User: What surface does this minibinder cover on its target, an ArsR family transcriptional regulator?

Target: MSESVYKALADATRRRILKLLGERPMTAGEIAEKFSLAKSTLSGHFMVLKNADLIQEERRGATIVYSLNLSVVDETMAALMDLFKVGKSSSMEEPELS

Starting binder: SEERFLSGLTKEEYREREQKIKTPLDLMDSIRYSVYEYPPGTEEEFKEFGEFVRENRDLPPEEAAEKLREFFREKNPEGLEELEILIRIFENMQ

Backbone model:
Amino acid sequence: MSESVYKALADATRRRILKLLGERPMTAGEIAEKFSLAKSTLSGHFMVLKNADLIQEERRGATIVYSLNLSVVDETMAALMDLFKVGKSSSMEEPELS
Amino acid sequence: SEERFLSGLTKEEYREREQKIKTPLDLMDSIRYSVYEYPPGTEEEFKEFGEFVRENRDLPPEEAAEKLREFFREKNPEGLEELEILIRIFENMQ
């Protein structure tokens, strides 16, 4: 798991952006409206999320639509689950193959 | 998998998690709630870390980091590499 992914998740606003994009792809304007924030405030967040490959953009004419990068998000959530299962790992269920 | 950020969510709980991050424990607790809220019925699996956070949240940042390292050495040594990344991220936020 890269440091850029953990940096991206360190901010609560960025985690909420990811949650919204989990419902459907959205433009910057749509996301800004949900947060009651200026687009300029959100542009820094999008840059961090893109740098981590957690989101991707598609240009549709003059508009940019953001969506989750599901493979990266899935890998990230699996890693976080492993990290926070301290003391409750799979040792109680059955031995691991390797 | 696409449900990991969506299921079991409330808006108010996300607002409460916008608390100030003063130690590495606060950072990890904030991220933990993103995971914890996803798989309903997994509170037992995350309970030990939550109790550890509550017991140590008043520590100065450097002591909190050392307590996290001790906890991980004992309970999740495979996670130590990731823990050091998160501690570095916290330090860069200051």

Model: It covers a largely hydrophobic patch formed by two stretches of the target. One presents Y6, L9 and A10, bordered by the charged E3, K7 and R15. The other presents M77, L80, M81, L83 and F84 on a helix, then runs into a loop at K85 and V86. The 94-residue binder meets this patch mainly with helices 2 to 5. All structures and binding outcomes here come from computational prediction, not measurement. Each step is compared with the template, meaning the best design so far.

User: What does K75M do in binder helix 4?

Model: It is predicted to be tolerated, ranking about level with the template, which stays as it is. The lysine only grazes target V86 and G87, while the methionine variant makes a backbone hydrogen bond to target K85. That bond brings no evident benefit.

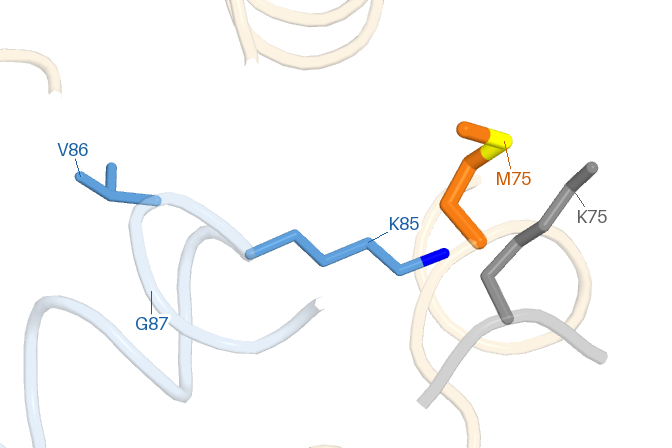
K75M beside target K85, V86 and G87, with the old side chain gray, the new one orange and target residues blue. Only one of the repeated predictions is pictured each time, with dashes for its possible hydrogen bonds; the text goes by what most predictions agree on, which may be fewer bonds.

User: And E45W, in helix 3?

Model: That ranks worse and is dropped. Binder E45 forms a salt bridge with target K85, and with tryptophan there the binder cannot be placed reliably. Losing the charge pair may be responsible, as may the bulk of the ring.

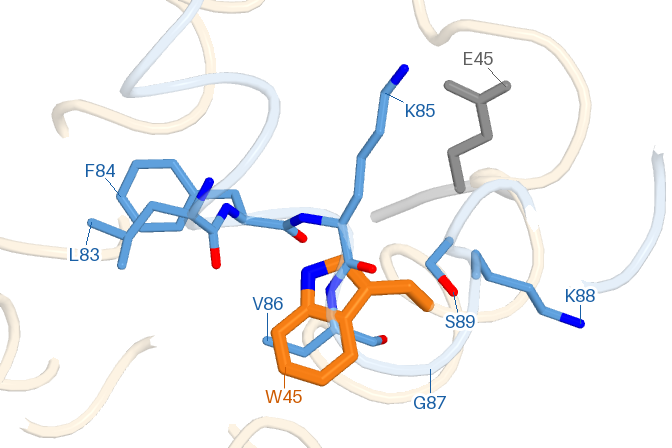
E45W laid onto the template's pose, near target residues L83 to S89.

User: Suppose E45L is combined with R88K in helix 5.

Model: Computed binding goes down sharply, so neither is kept. The template has salt bridges from binder E45 to target K85 and from binder R88 to target E3, whereas the variant has no dependable pose. Leucine removes a charge, and lysine keeps one but has less reach than arginine. Either could contribute, and this step cannot separate them.

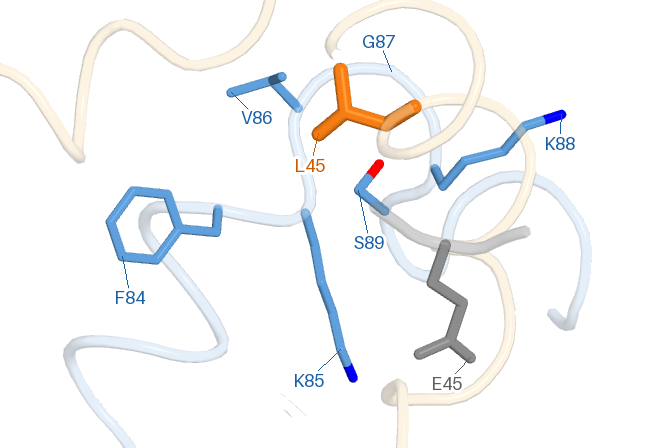
E45L laid onto the template's pose, near target residues F84 to S89.

User: How does S30W fare in helix 2?

Model: It is expected to reduce affinity, and the serine stays. Binder S30 just brushes target R15. The variant's position on the target is uncertain, so it is only an inference that tryptophan lacks room beside that arginine.

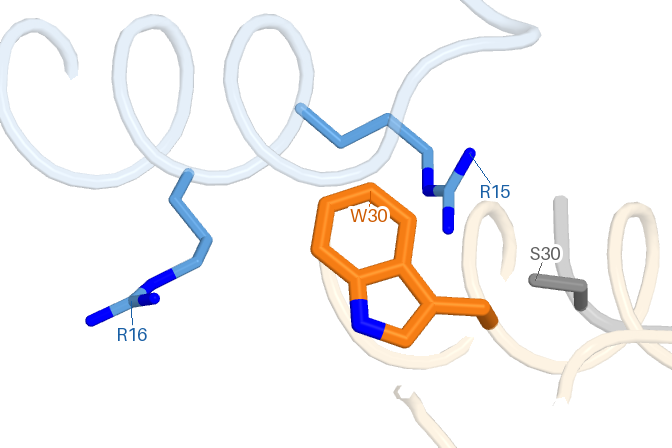
S30W with target R15 and R16.

User: What about I89W in helix 5?

Model: The mutation is predicted to be damaging and is left out. Binder I89 rests against target Y6 and K7, but no clear binding arrangement emerges with tryptophan. Both side chains are hydrophobic, which suggests that size and shape matter here.

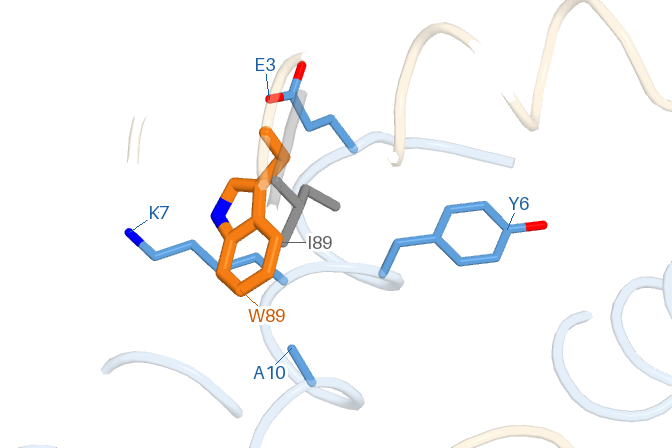
I89W laid onto the template's pose, with target E3, Y6, K7 and A10.

User: What happens with L9K, in a binder loop?

Model: Computed binding is about unchanged, and the template remains. Neither leucine nor lysine holds a lasting contact with the target. Elsewhere, binder E37 now meets target K19 and binder Y38 meets target M77, without lifting the ranking.

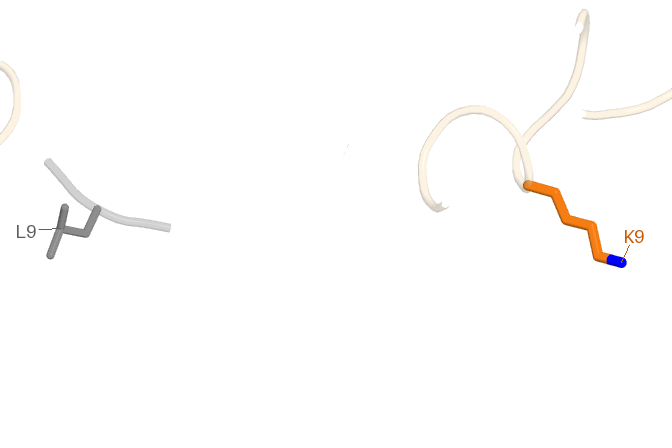
L9K with the old binder laid onto the new pose and no target residue near enough to draw.

User: And E82Y, in helix 5?

Model: It ranks far worse and is discarded. Binder E82 both hydrogen-bonds to target Y6 and lies against it, while the variant finds no convincing pose. Two tyrosines can stack in principle, but this site seems to prefer a slimmer, flexible, acidic side chain.

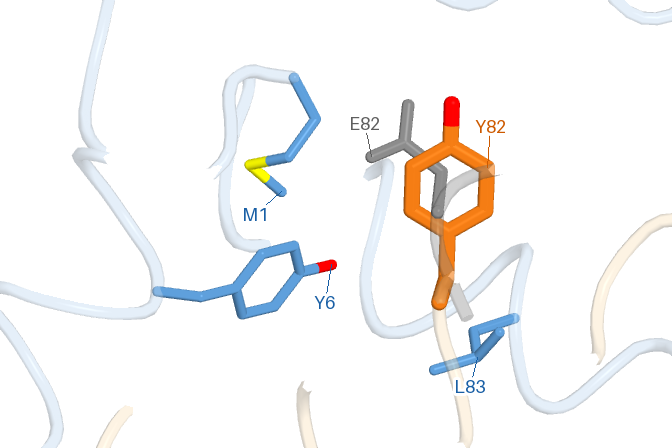
E82Y with target M1, Y6 and L83.

User: What of F72Y in helix 4 together with L83A in helix 5 of the binder?

Model: Computed binding goes up greatly, and this pair becomes the template. Binder F72 leans on target L83. Tyrosine keeps that contact, hydrogen-bonds to the same residue's backbone and also reaches target V86. The binder's own position 83 has no consistent target contact as leucine or alanine. The pose shifts too, bringing binder Y38 against target M77 and binder E82 against target L83.

A hydroxyl that satisfies a backbone group near the end of a helix is a plausible gain. However, alanine might also let the binder's helices settle differently, so neither mutation can take the credit alone.

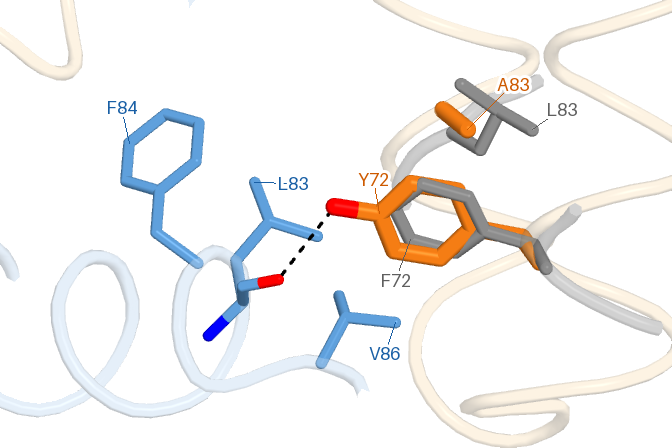
Binder mutations F72Y and L83A with target L83, F84 and V86.

User: On that template, what does V35E do in helix 2?

Model: It is predicted to be severely damaging, so valine remains. Binder V35 sits against target L80, and the glutamate variant has no reliable placement. The likely cost is burying a charge on a hydrophobic surface with nothing to replace the water it loses.

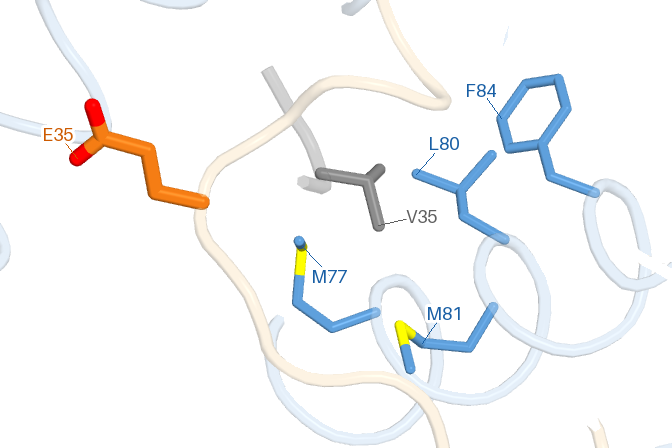
V35E laid onto the template's pose, with target M77, L80, M81 and F84.

User: And I31L, in the same helix?

Model: This is expected to reduce affinity greatly and is not carried forward. Binder I31 touches target L9, L80 and F84, joining both stretches of the patch. With leucine, the pose becomes uncertain. The two residues have the same size but branch at different carbons, so the fit probably depends on isoleucine's exact shape.

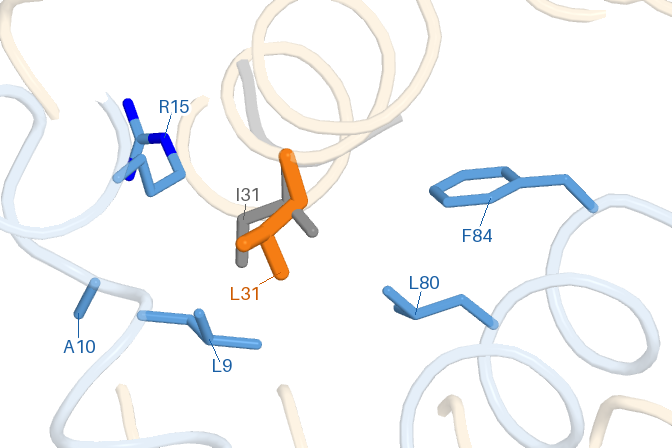
I31L among target L9, A10, R15, L80 and F84.

User: How about F49V in helix 3?

Model: The variant ranks far worse, leaving the template in place. Binder F49 lies against target F84. Valine still touches F84 and adds target V86, but binder M28 loses its contact with target L83. A small branched residue probably cannot fill the ring's space or support the surrounding packing as well.

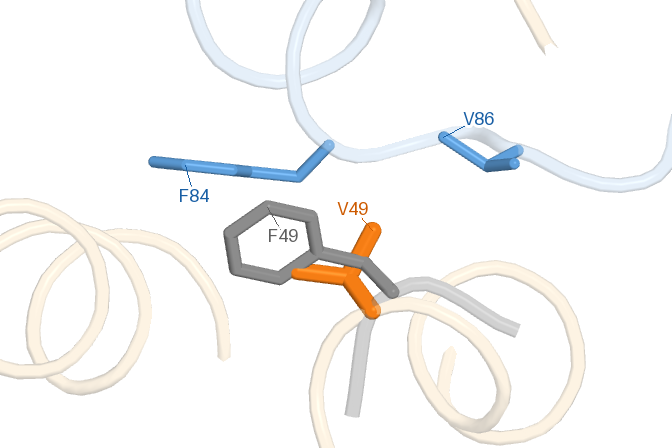
F49V with target F84 and V86.

User: What comes of P39Y, in the loop after helix 2?

Model: It is predicted to be advantageous and joins the template. Proline only skims target M77 and M81, whereas tyrosine settles against both. Flexible methionines pair well with aromatic rings, which may explain the gain. Farther away, binder E18 gains a salt bridge with target R16, and binder I31 gains contact with target R15.

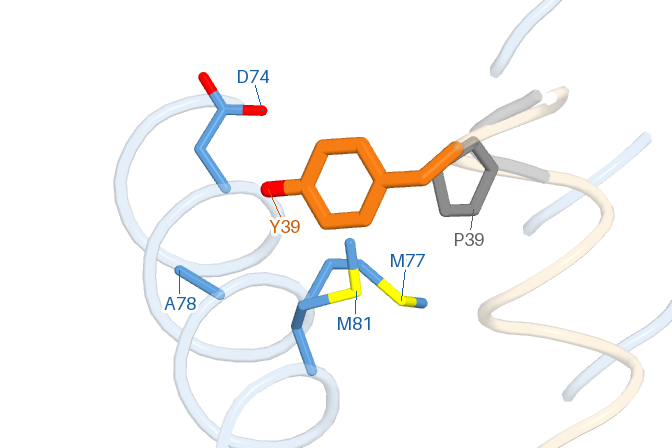
P39Y with target D74, M77, A78 and M81.

User: What if S30Y in helix 2 comes with L86W in helix 5?

Model: Together they send computed binding far down, and both are dropped. In this template, binder S30 hydrogen-bonds to target R15, which the tyrosine hardly touches. Binder L86 contacts target Y6, and tryptophan keeps that while adding target L80. Binder E18 also loses its salt bridge with target R16, and binder E37 parts from target K19. Trouble at position 30 would agree with S30W, but the share due to L86W is unknown.

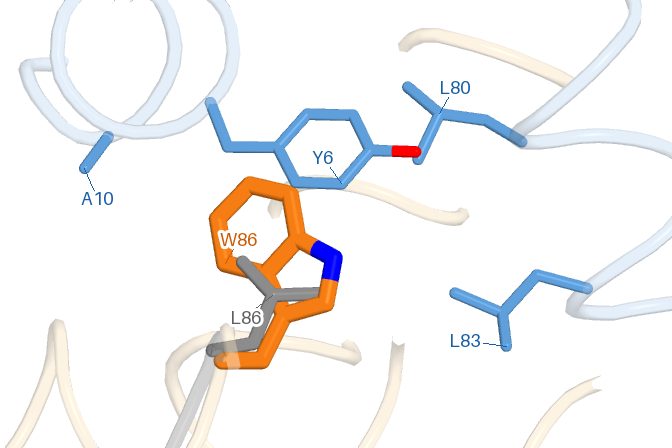
L86W with target Y6, A10, L80 and L83.

User: Back in the loop, what does Y39W do?

Model: It ranks about the same, so tyrosine is retained. Tryptophan keeps the contact with target M77 but not M81, and binder E37 loses touch with target K19. Either large ring appears able to cover M77, with no reward for extra size.

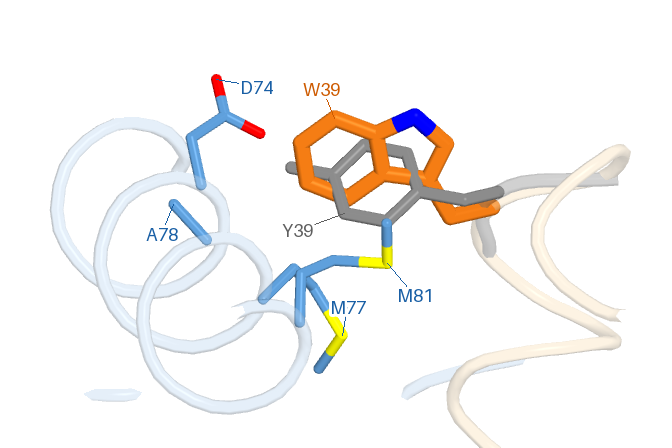
Y39W with target D74, M77, A78 and M81.

User: How does K75M behave on the current template?

Model: Here it is expected to enhance affinity, and it is carried forward. Lysine lightly brushes target V86 and G87, and methionine extends that faint contact to target K88 and S89. Meanwhile, binder E18 loses a salt bridge with target R15, and binder E37 and E45 lose contact with target K19 and K85, respectively. These contacts do not explain the gain. Since the same mutation is neutral in the starting design, its value seems to depend on the rest of the binder.

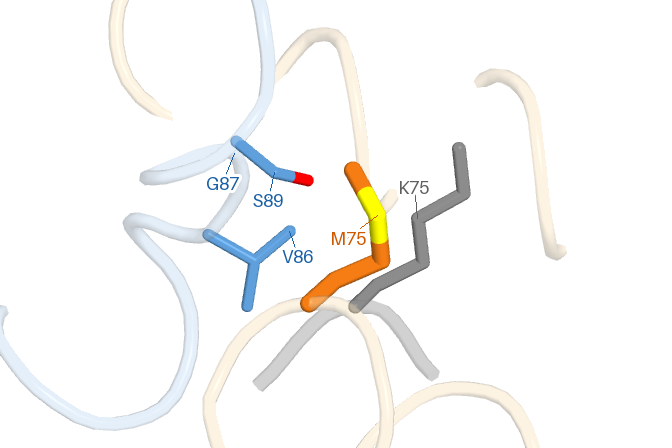
K75M with target V86, G87 and S89.

User: What about V35M in helix 2?

Model: Computed binding goes down, and valine is kept. Where valine touches target L80, methionine spreads across target M77, L80, M81 and F84. Touching more need not mean fitting better, and the longer chain may crowd the interface. Taken with V35E, this suggests a preference for something both nonpolar and compact.

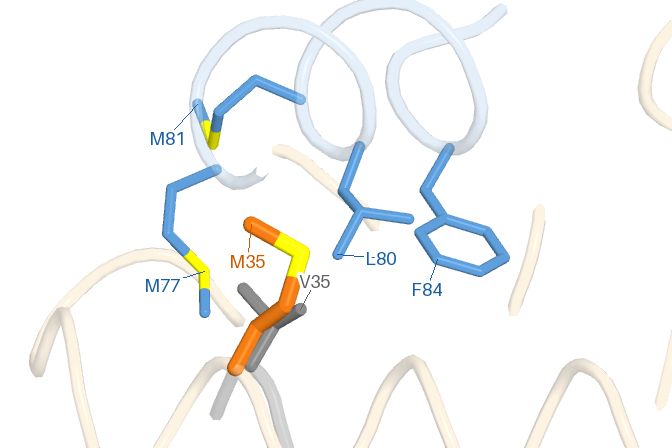
V35M with target M77, L80, M81 and F84.

User: And E82W in helix 5?

Model: That step is predicted to be highly damaging, so the template holds. Glutamate rests against target Y6, and tryptophan touches both Y6 and target M1. Binder E45 regains contact with target K85, but binder N76 loses its hydrogen bond to the backbone of target L83. As with E82Y, replacing the acid with a bulky ring may disturb how the binder sits.

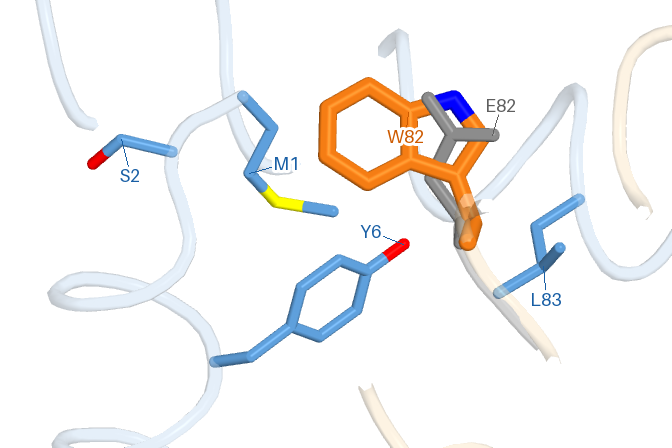
E82W with target M1, S2, Y6 and L83.

User: What does Y39H do in the loop?

Model: It ranks worse and is not adopted. Tyrosine lies against target M77 in this template, while histidine scarcely reaches target M77 or M81, although binder E37 regains contact with target K19. The smaller, more polar ring probably covers the methionine surface poorly, much as proline does.

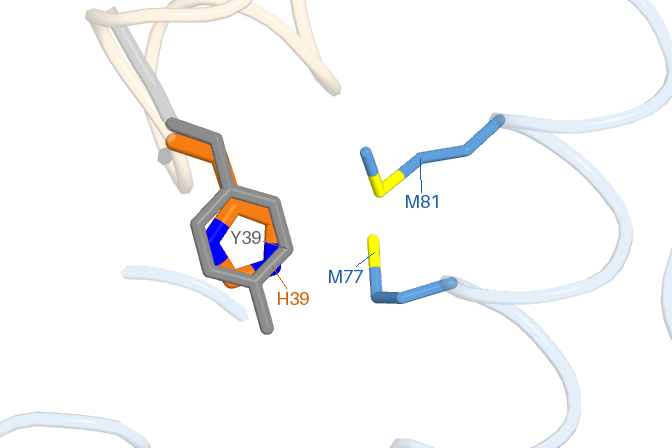
Y39H with target M77 and M81.

User: Which design is best overall?

Model: The one carrying P39Y, F72Y, K75M and L83A. It ranks far better than the start, and its interface is predicted with confidence.

Its sequence is: SEERFLSGLTKEEYREREQKIKTPLDLMDSIRYSVYEYYPGTEEEFKEFGEFVRENRDLPPEEAAEKLREFYREMNPEGLEEAEILIRIFENMQ

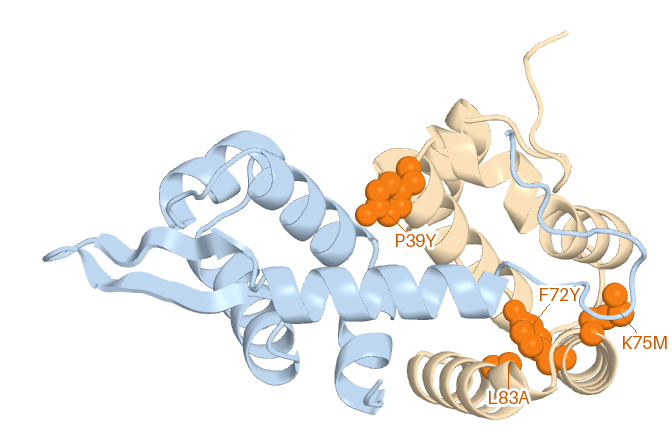
The whole final complex, with the target pale blue, the binder pale orange and side chains that differ from the start as orange spheres.

User: So what does this target want from a binder?

Model: The predictions favor a closely fitted hydrophobic center. That means isoleucine at binder position 31 against target L9, L80 and F84, compact valine at 35 against target L80, and phenylalanine at 49 against target F84. Beside these, binder position 39 does best with a large aromatic ring, tyrosine or tryptophan, over target M77.

Where the target's helix gives way to its loop, the favored design hydrogen-bonds to the backbone through binder Y72 and N76, though Y72 is assessed only together with binder A83. Methionine at binder position 75 helps once the other retained mutations are present.

Around the rim, the predictions favor keeping a small serine at binder position 30 by target R15, and binder E82 and I89 against target Y6. The best design also pairs binder E18 with target R16 and binder R88 with target E3. Glutamate is preferred at binder position 45, although its starting salt bridge is absent from the final interface.

They disfavor charge or extra length at binder position 35, altered branching at 31, a small side chain at 49, proline or histidine at 39, and bulky aromatics at 30, 45, 82 and 89.